Student: How does a binder grip a patch of mostly small side chains, with a few leucines and some charged groups among them? That is the problem posed by this site on a bacterial PUA domain-containing protein.

The target sequence is: LKTKGSMMIDTGAVAALHLGKSLLSVGVTGIEGDFHKGDAICILNTDKHEIARGLTNYAASDAKKIMGHKSSAFENILGYGGCAEMIHRDDLVLHAGKKS

The starting minibinder is: NNPWQPASPPLEELLVEFFQGLADTAELPDGRLFSFIRRKERRNFAYLLIRNEKTGKYYLIRFDDKTGEFLIKETTLKEAEKVFQ

The predicted pose of the binder on its target:
Amino acid sequence: LKTKGSMMIDTGAVAALHLGKSLLSVGVTGIEGDFHKGDAICILNTDKHEIARGLTNYAASDAKKIMGHKSSAFENILGYGGCAEMIHRDDLVLHAGKKS
Amino acid sequence: NNPWQPASPPLEELLVEFFQGLADTAELPDGRLFSFIRRKERRNFAYLLIRNEKTGKYYLIRFDDKTGEFLIKETTLKEAEKVFQ
Repeated sequence: LKTKGSMMIDTGAVAALHLGKSLLSVGVTGIEGDFHKGDAICILNTDKHEIARGLTNYAASDAKKIMGHKSSAFENILGYGGCAEMIHRDDLVLHAGKKS
Repeated sequence: NNPWQPASPPLEELLVEFFQGLADTAELPDGRLFSFIRRKERRNFAYLLIRNEKTGKYYLIRFDDKTGEFLIKETTLKEAEKVFQ
């Protein structure tokens, strides 16, 4: 599956992904690439190692505006209401580790 | 001797809330109330310092981002300072 960009995430988000949770924008620390809703995205840890891939709920421009913010702020930031999750857990694949 | 112990699954859920900055206090189903004190990343580990608000005891958490393992041990503020300096 070809990816259109990447998101760097903090360790709190890494911990959430290991528990099978969705990626929240509050844990996103970097955005690269030009992508649209539904595109596949590489998810990088703080060492820039790819730990997961997923389908983004937000285009790159909107993702950059909301990164680091809680979903309660999205309407004020974007001017519209959208998904609470940056990438929903059902659209996210964590790369192999001992926990799975 | 004060070895690291695995965190229970309900505690792991609470710890993720603290790691993500989504809460400053949280309660486990068994009624234990914890508050977030500090967080720090060191190489491939992330650390939390939390306090049980009913006992006043402090706990150090270590998360390994390669294995997904949460470890916990009781600590003091003075001992935890060595991690967070």

Tutor: It has to cover nonpolar surface while accommodating the polar groups nearby. Every structure and outcome here is a computed prediction, not a measurement.

At the start, the binder's first helix lays V16 against target A15, A16 and L19, and pairs E13 with target K21. Its strands bring F63 and F70 onto the same target helix, while E41 hydrogen-bonds to target T11. Each design is compared with the best so far, the reference, which begins as this sequence.

Student: What does Q20A do in the binder's first helix?

Tutor: It ranks about the same, so the reference stays. Glutamine rests against target G12, whereas alanine only grazes target D10 and G12. Contacts around target T11 are both lost and gained, and may offset each other.

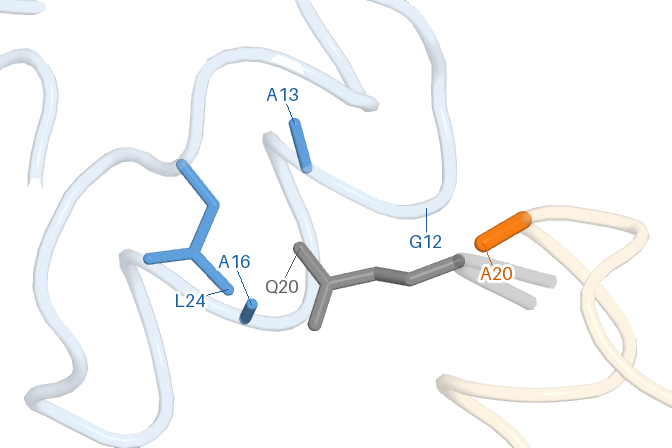
Q20A near target G12 and A16, with the old side chain gray, the new one orange and target residues blue. The close-ups each come from a single predicted structure, whose polar contacts are dashed; the text goes by what most predictions agree on, which may be fewer bonds.

Student: And a longer side chain, Q20R?

Tutor: Again the ranking hardly moves. Arginine keeps target G12 and reaches target L24, but binder F63 and F70 lose some packing. The added reach appears to bring no net benefit.

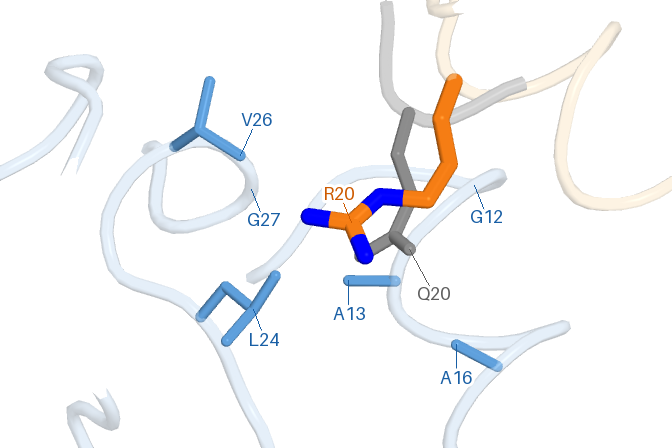
Q20R beside target G12, A16 and L24.

Student: What about V16L/F19T, in the same helix?

Tutor: That is predicted to impair binding severely. Binder V16 sits against target A15, A16 and L19, and F19 skims target G12. With both changed, the binder cannot be placed reliably. Crowding by leucine or loss of the ring could be responsible.

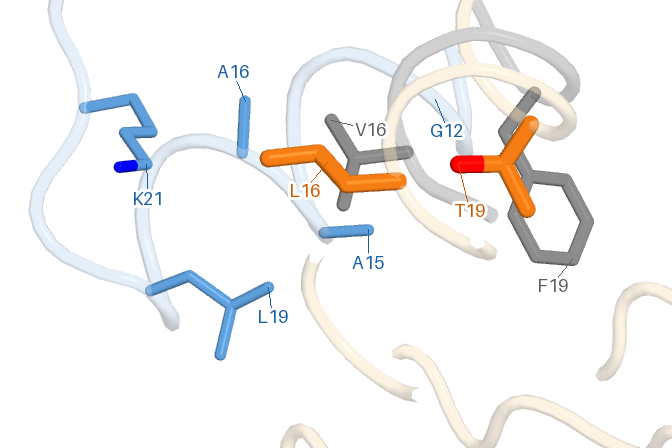
V16L/F19T with target G12, A15, A16 and L19.

Student: How does E13D fare?

Tutor: It ranks level with the reference and is not kept. Aspartate is shorter than glutamate but still forms the salt bridge to target K21, suggesting some freedom in length.

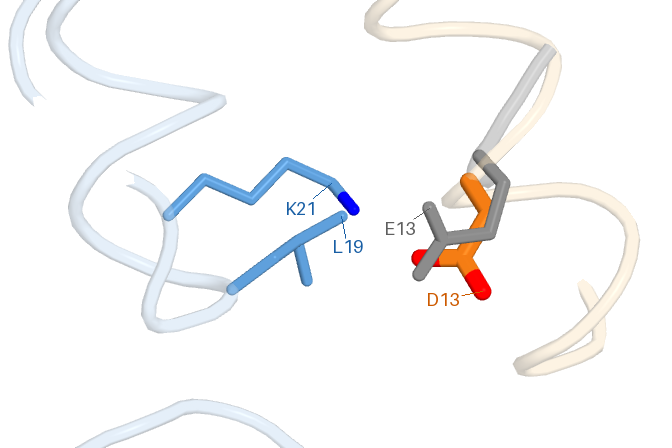
E13D near target L19 and K21.

Student: What happens with F70R, on the fifth strand?

Tutor: The calculation strongly disfavors it. Phenylalanine covers target A15 and L19, while the arginine design has no dependable arrangement. A charged group probably suits these nonpolar side chains poorly.

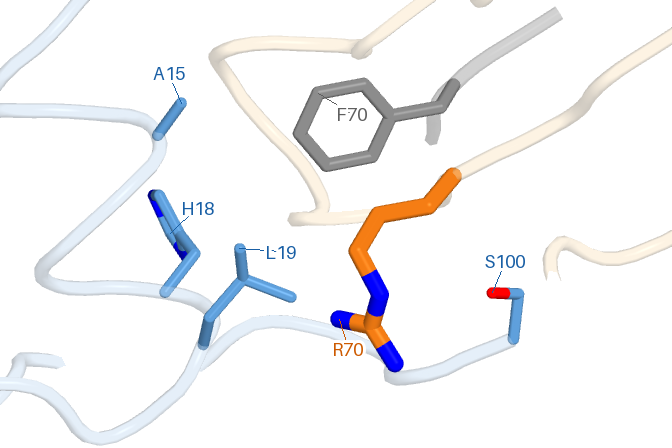
F70R alongside target A15, H18 and L19.

Student: Back on the helix, what about E13S?

Tutor: It ranks lower. Serine lacks the charge that pairs glutamate with target K21, and the binder's placement becomes uncertain. Since aspartate is tolerated, the missing charge is a likely cause.

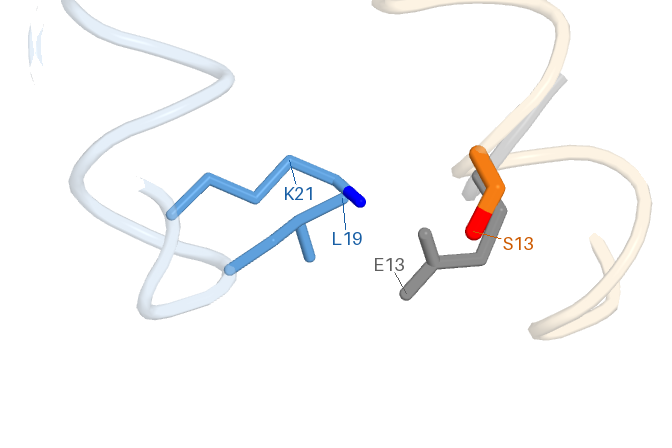
E13S with target L19 and K21.

Student: And reversing the charge with E13R?

Tutor: This too is predicted to impair binding. No trustworthy complex emerges, but the change would replace an attraction to target K21 with a like charge. The changes at this position together point to a preference for an acid.

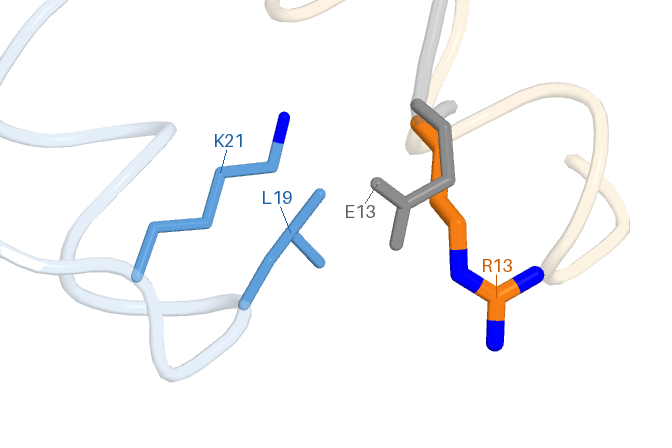
E13R beside target L19 and K21.

Student: What does F70L do?

Tutor: It ranks lower, with no settled binding geometry. Leucine is still nonpolar, which may be why it costs less than arginine, but it may cover target A15 and L19 less fully than the ring.

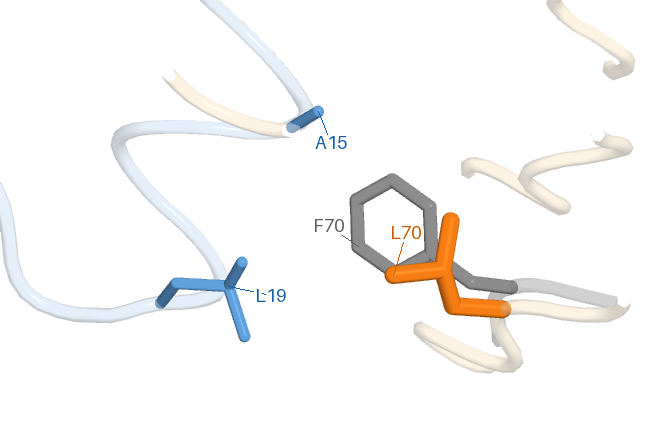
F70L near target A15 and L19.

Student: And F63L, on the fourth strand?

Tutor: The calculation disfavors it. Binder F63 spans target T11, V14, A15 and H18, and with leucine the contacts are too uncertain to read. A broad ring plausibly bridges neighboring helical turns better than a smaller, branched side chain.

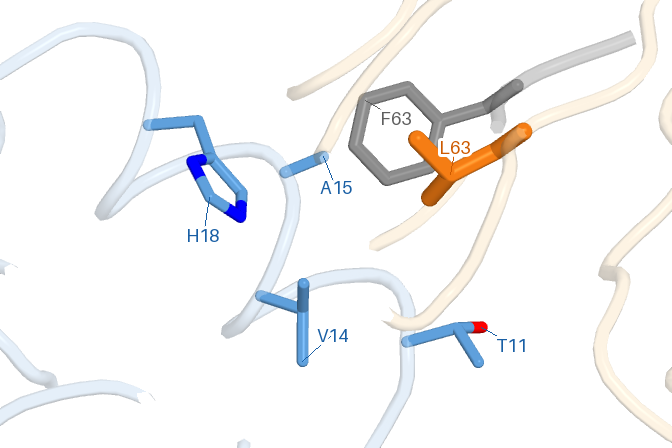
F63L with target T11, V14, A15 and H18.

Student: How about A46H/F70H?

Tutor: The pair ranks far lower. Binder A46, on the third strand, touches target T11, and F70 covers target A15 and L19. The histidine design has no reliable placement. Extra bulk at 46 or polarity at 70 could each contribute.

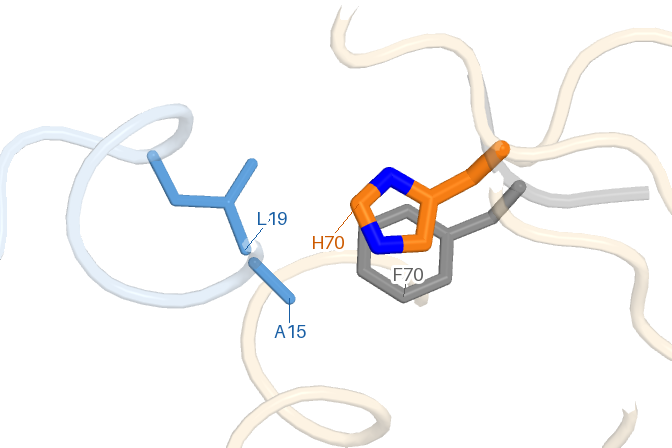
F70H beside target A15 and L19.

Student: What comes of L15A/E41Q?

Tutor: It is predicted to improve binding greatly, and becomes the reference. On the second strand, Q41 keeps glutamate's hydrogen bonds to target T11, adds one to target T46, and lies against target D10. A neutral amide should sit more comfortably beside that aspartate than another acid does.

Elsewhere, binder F19 gains target A15, Q20 shifts from target G12 to L24, and the G21 backbone hydrogen-bonds to target K70, while D65 loses its backbone bond to target H18. Binder position 15 makes no lasting target contact before or after, but might alter how the helix settles, so neither change earns sole credit.

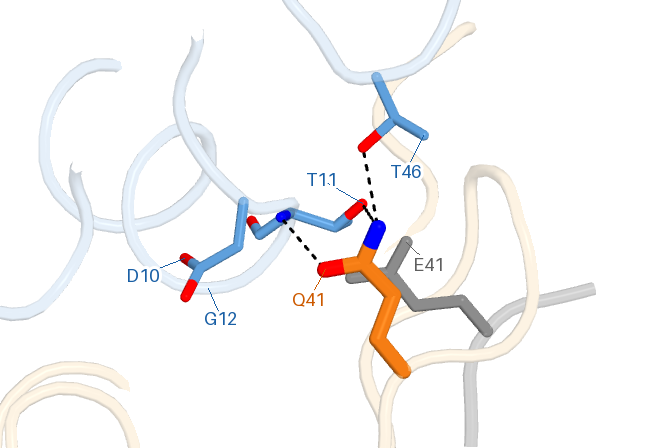
E41Q among target D10, T11, G12 and T46.

Student: From there, what does F19S/Q41E do?

Tutor: It ranks lower. Serine gives up the ring's contacts with target G12 and A15. Glutamate loses the hydrogen bond to target T46 and puts negative charge near target D10. This fits a preference for the amide, although the lost ring could also explain it.

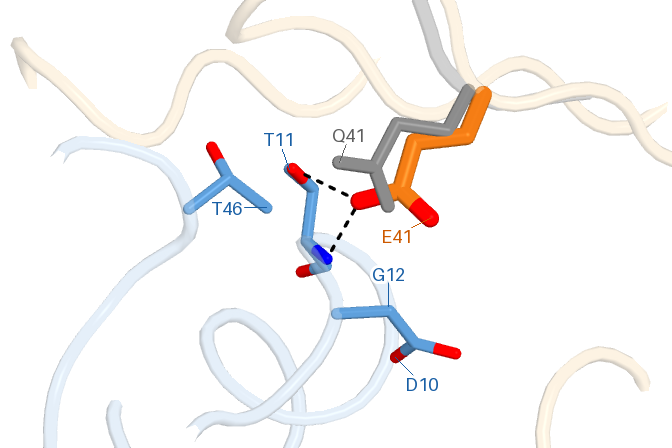
Q41E near target D10, T11 and T46.

Student: And A46M?

Tutor: It is disfavored by the calculation. Methionine keeps alanine's contact with target T11 and adds target G12, but the backbone of binder R43 loses a hydrogen bond to target T11. The larger side chain may push that loop out of position.

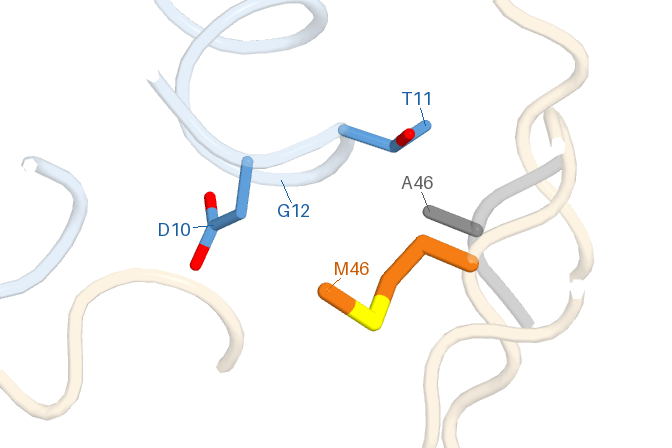
A46M with target D10, T11 and G12.

Student: What about G68L, on the fifth strand?

Tutor: It ranks higher and joins L15A/E41Q in the reference. Glycine only brushes target H18, whereas leucine nestles against it and hydrogen-bonds to it through the binder backbone. That apparently outweighs the lost contact between binder E12 and target L19.

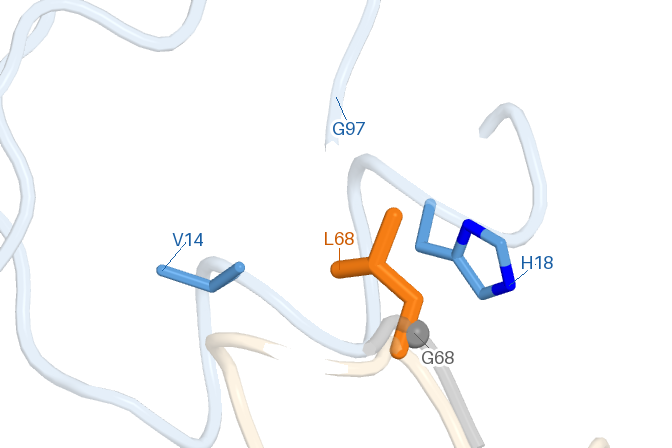
G68L beside target V14 and H18.

Student: How does F63P/L68F compare?

Tutor: It ranks much lower, leaving no credible complex to inspect. Proline removes the ring spanning target T11 to H18 and can disrupt a strand. Phenylalanine may also fit target H18 less well than leucine, but its effect cannot be separated.

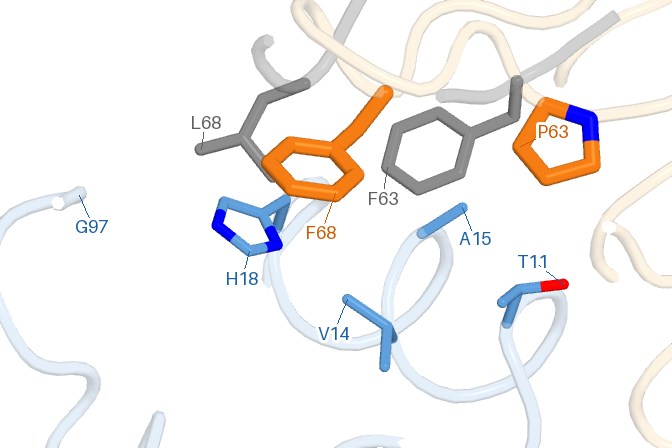
F63P/L68F with target T11, V14, A15 and H18.

Student: And the loop change R43Y?

Tutor: Predicted binding is essentially unchanged, and the reference keeps arginine. Both side chains make only glancing contact with target T11 and T46, so this one seems peripheral.

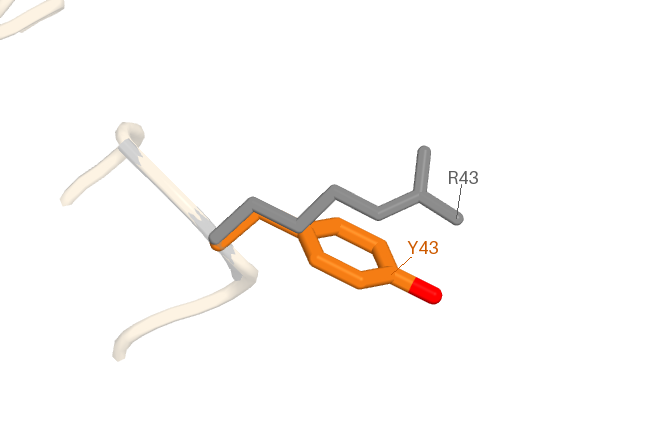
R43Y, with no target residue close enough to be drawn.

Student: What does Q20I do?

Tutor: It is predicted to impair binding. In this reference, glutamine lies against target A16 and L24. Isoleucine scarcely reaches them, and binder F63 loses target H18. Branching near the backbone may fit poorly here. Alanine and arginine are tolerated in the starting design, but position 20 has different contacts there.

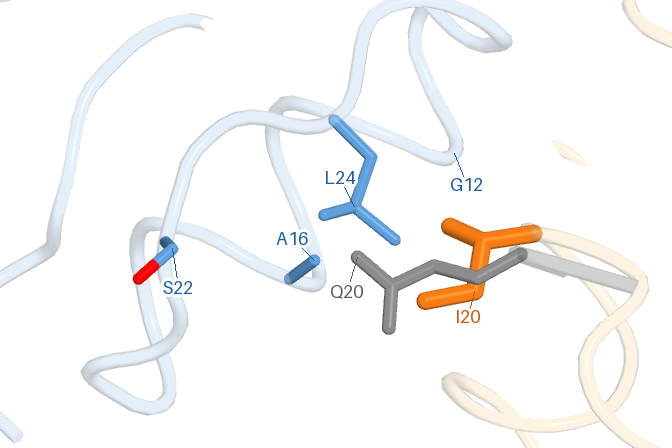
Q20I near target G12, A16 and L24.

Student: What about adding hydroxyls with F19Y/F70Y?

Tutor: The calculation heavily disfavors it. Binder Y19 keeps target G12 but loses target A15, and Y70 loosens its hold on target A15 and L19. Binder D65 gains a hydrogen bond to target T11, but those from Q41 to target T46 and L68 to target H18 disappear. One or both hydroxyls may be hard to fit against this nonpolar surface.

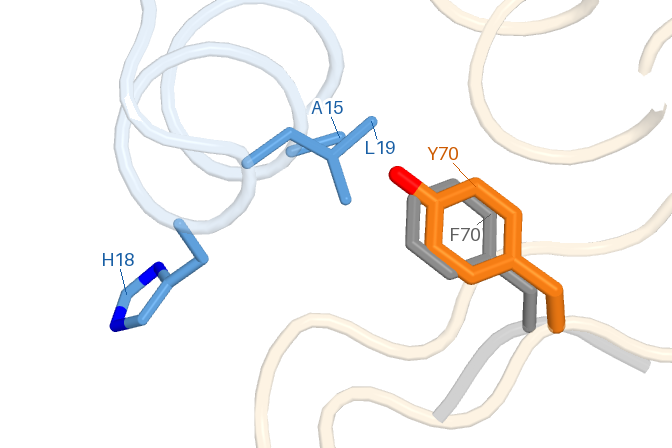
F70Y alongside target A15, H18 and L19.

Student: And F63D/L68M?

Tutor: That ranks far lower, and the binder's position is unresolved. Aspartate would put a charge where the ring covers target V14 and A15, a likely penalty. Methionine replaces the leucine against target H18, with an unknown share in the result.

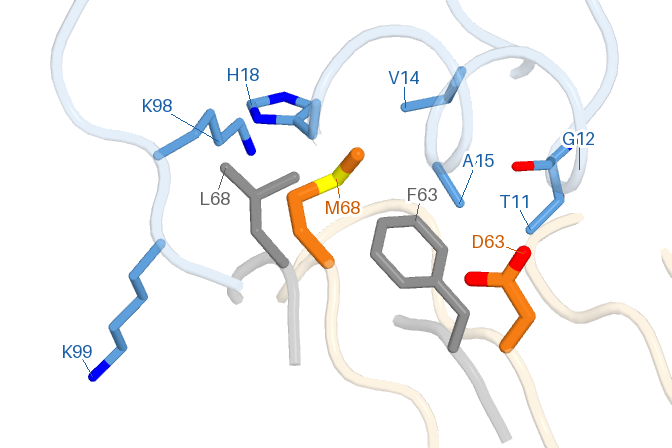
F63D/L68M among target T11, V14, A15 and H18.

Student: Which design is best overall?

Tutor: The one carrying L15A/E41Q/G68L, which ranks far higher than the start and has a confidently predicted interface.

Its sequence is: NNPWQPASPPLEELAVEFFQGLADTAELPDGRLFSFIRRKQRRNFAYLLIRNEKTGKYYLIRFDDKTLEFLIKETTLKEAEKVFQ

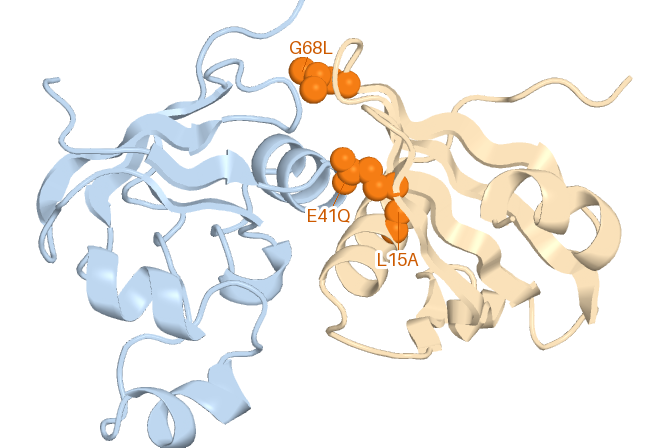
The whole final complex, with the target pale blue, the binder pale orange and the L15A/E41Q/G68L side chains as orange spheres.

Student: So what does this target want from a binder?

Tutor: The predictions favor nonpolar cover over the target helix from T11 to L19: phenylalanines at binder 63 and 70, and leucine at 68 against target H18. Binder V16 and F19 complete that surface, though neither is changed alone. Around it, they favor an acid at 13 for target K21, a small residue at 46, and glutamine at 41 beside target D10, T11 and T46, in combination with alanine at binder 15. Glutamine at 20 suits target A16 and L24 better than isoleucine does.

They disfavor shrinking the central rings or making them polar, removing the negative charge at binder 13, and adding bulk at binder 46.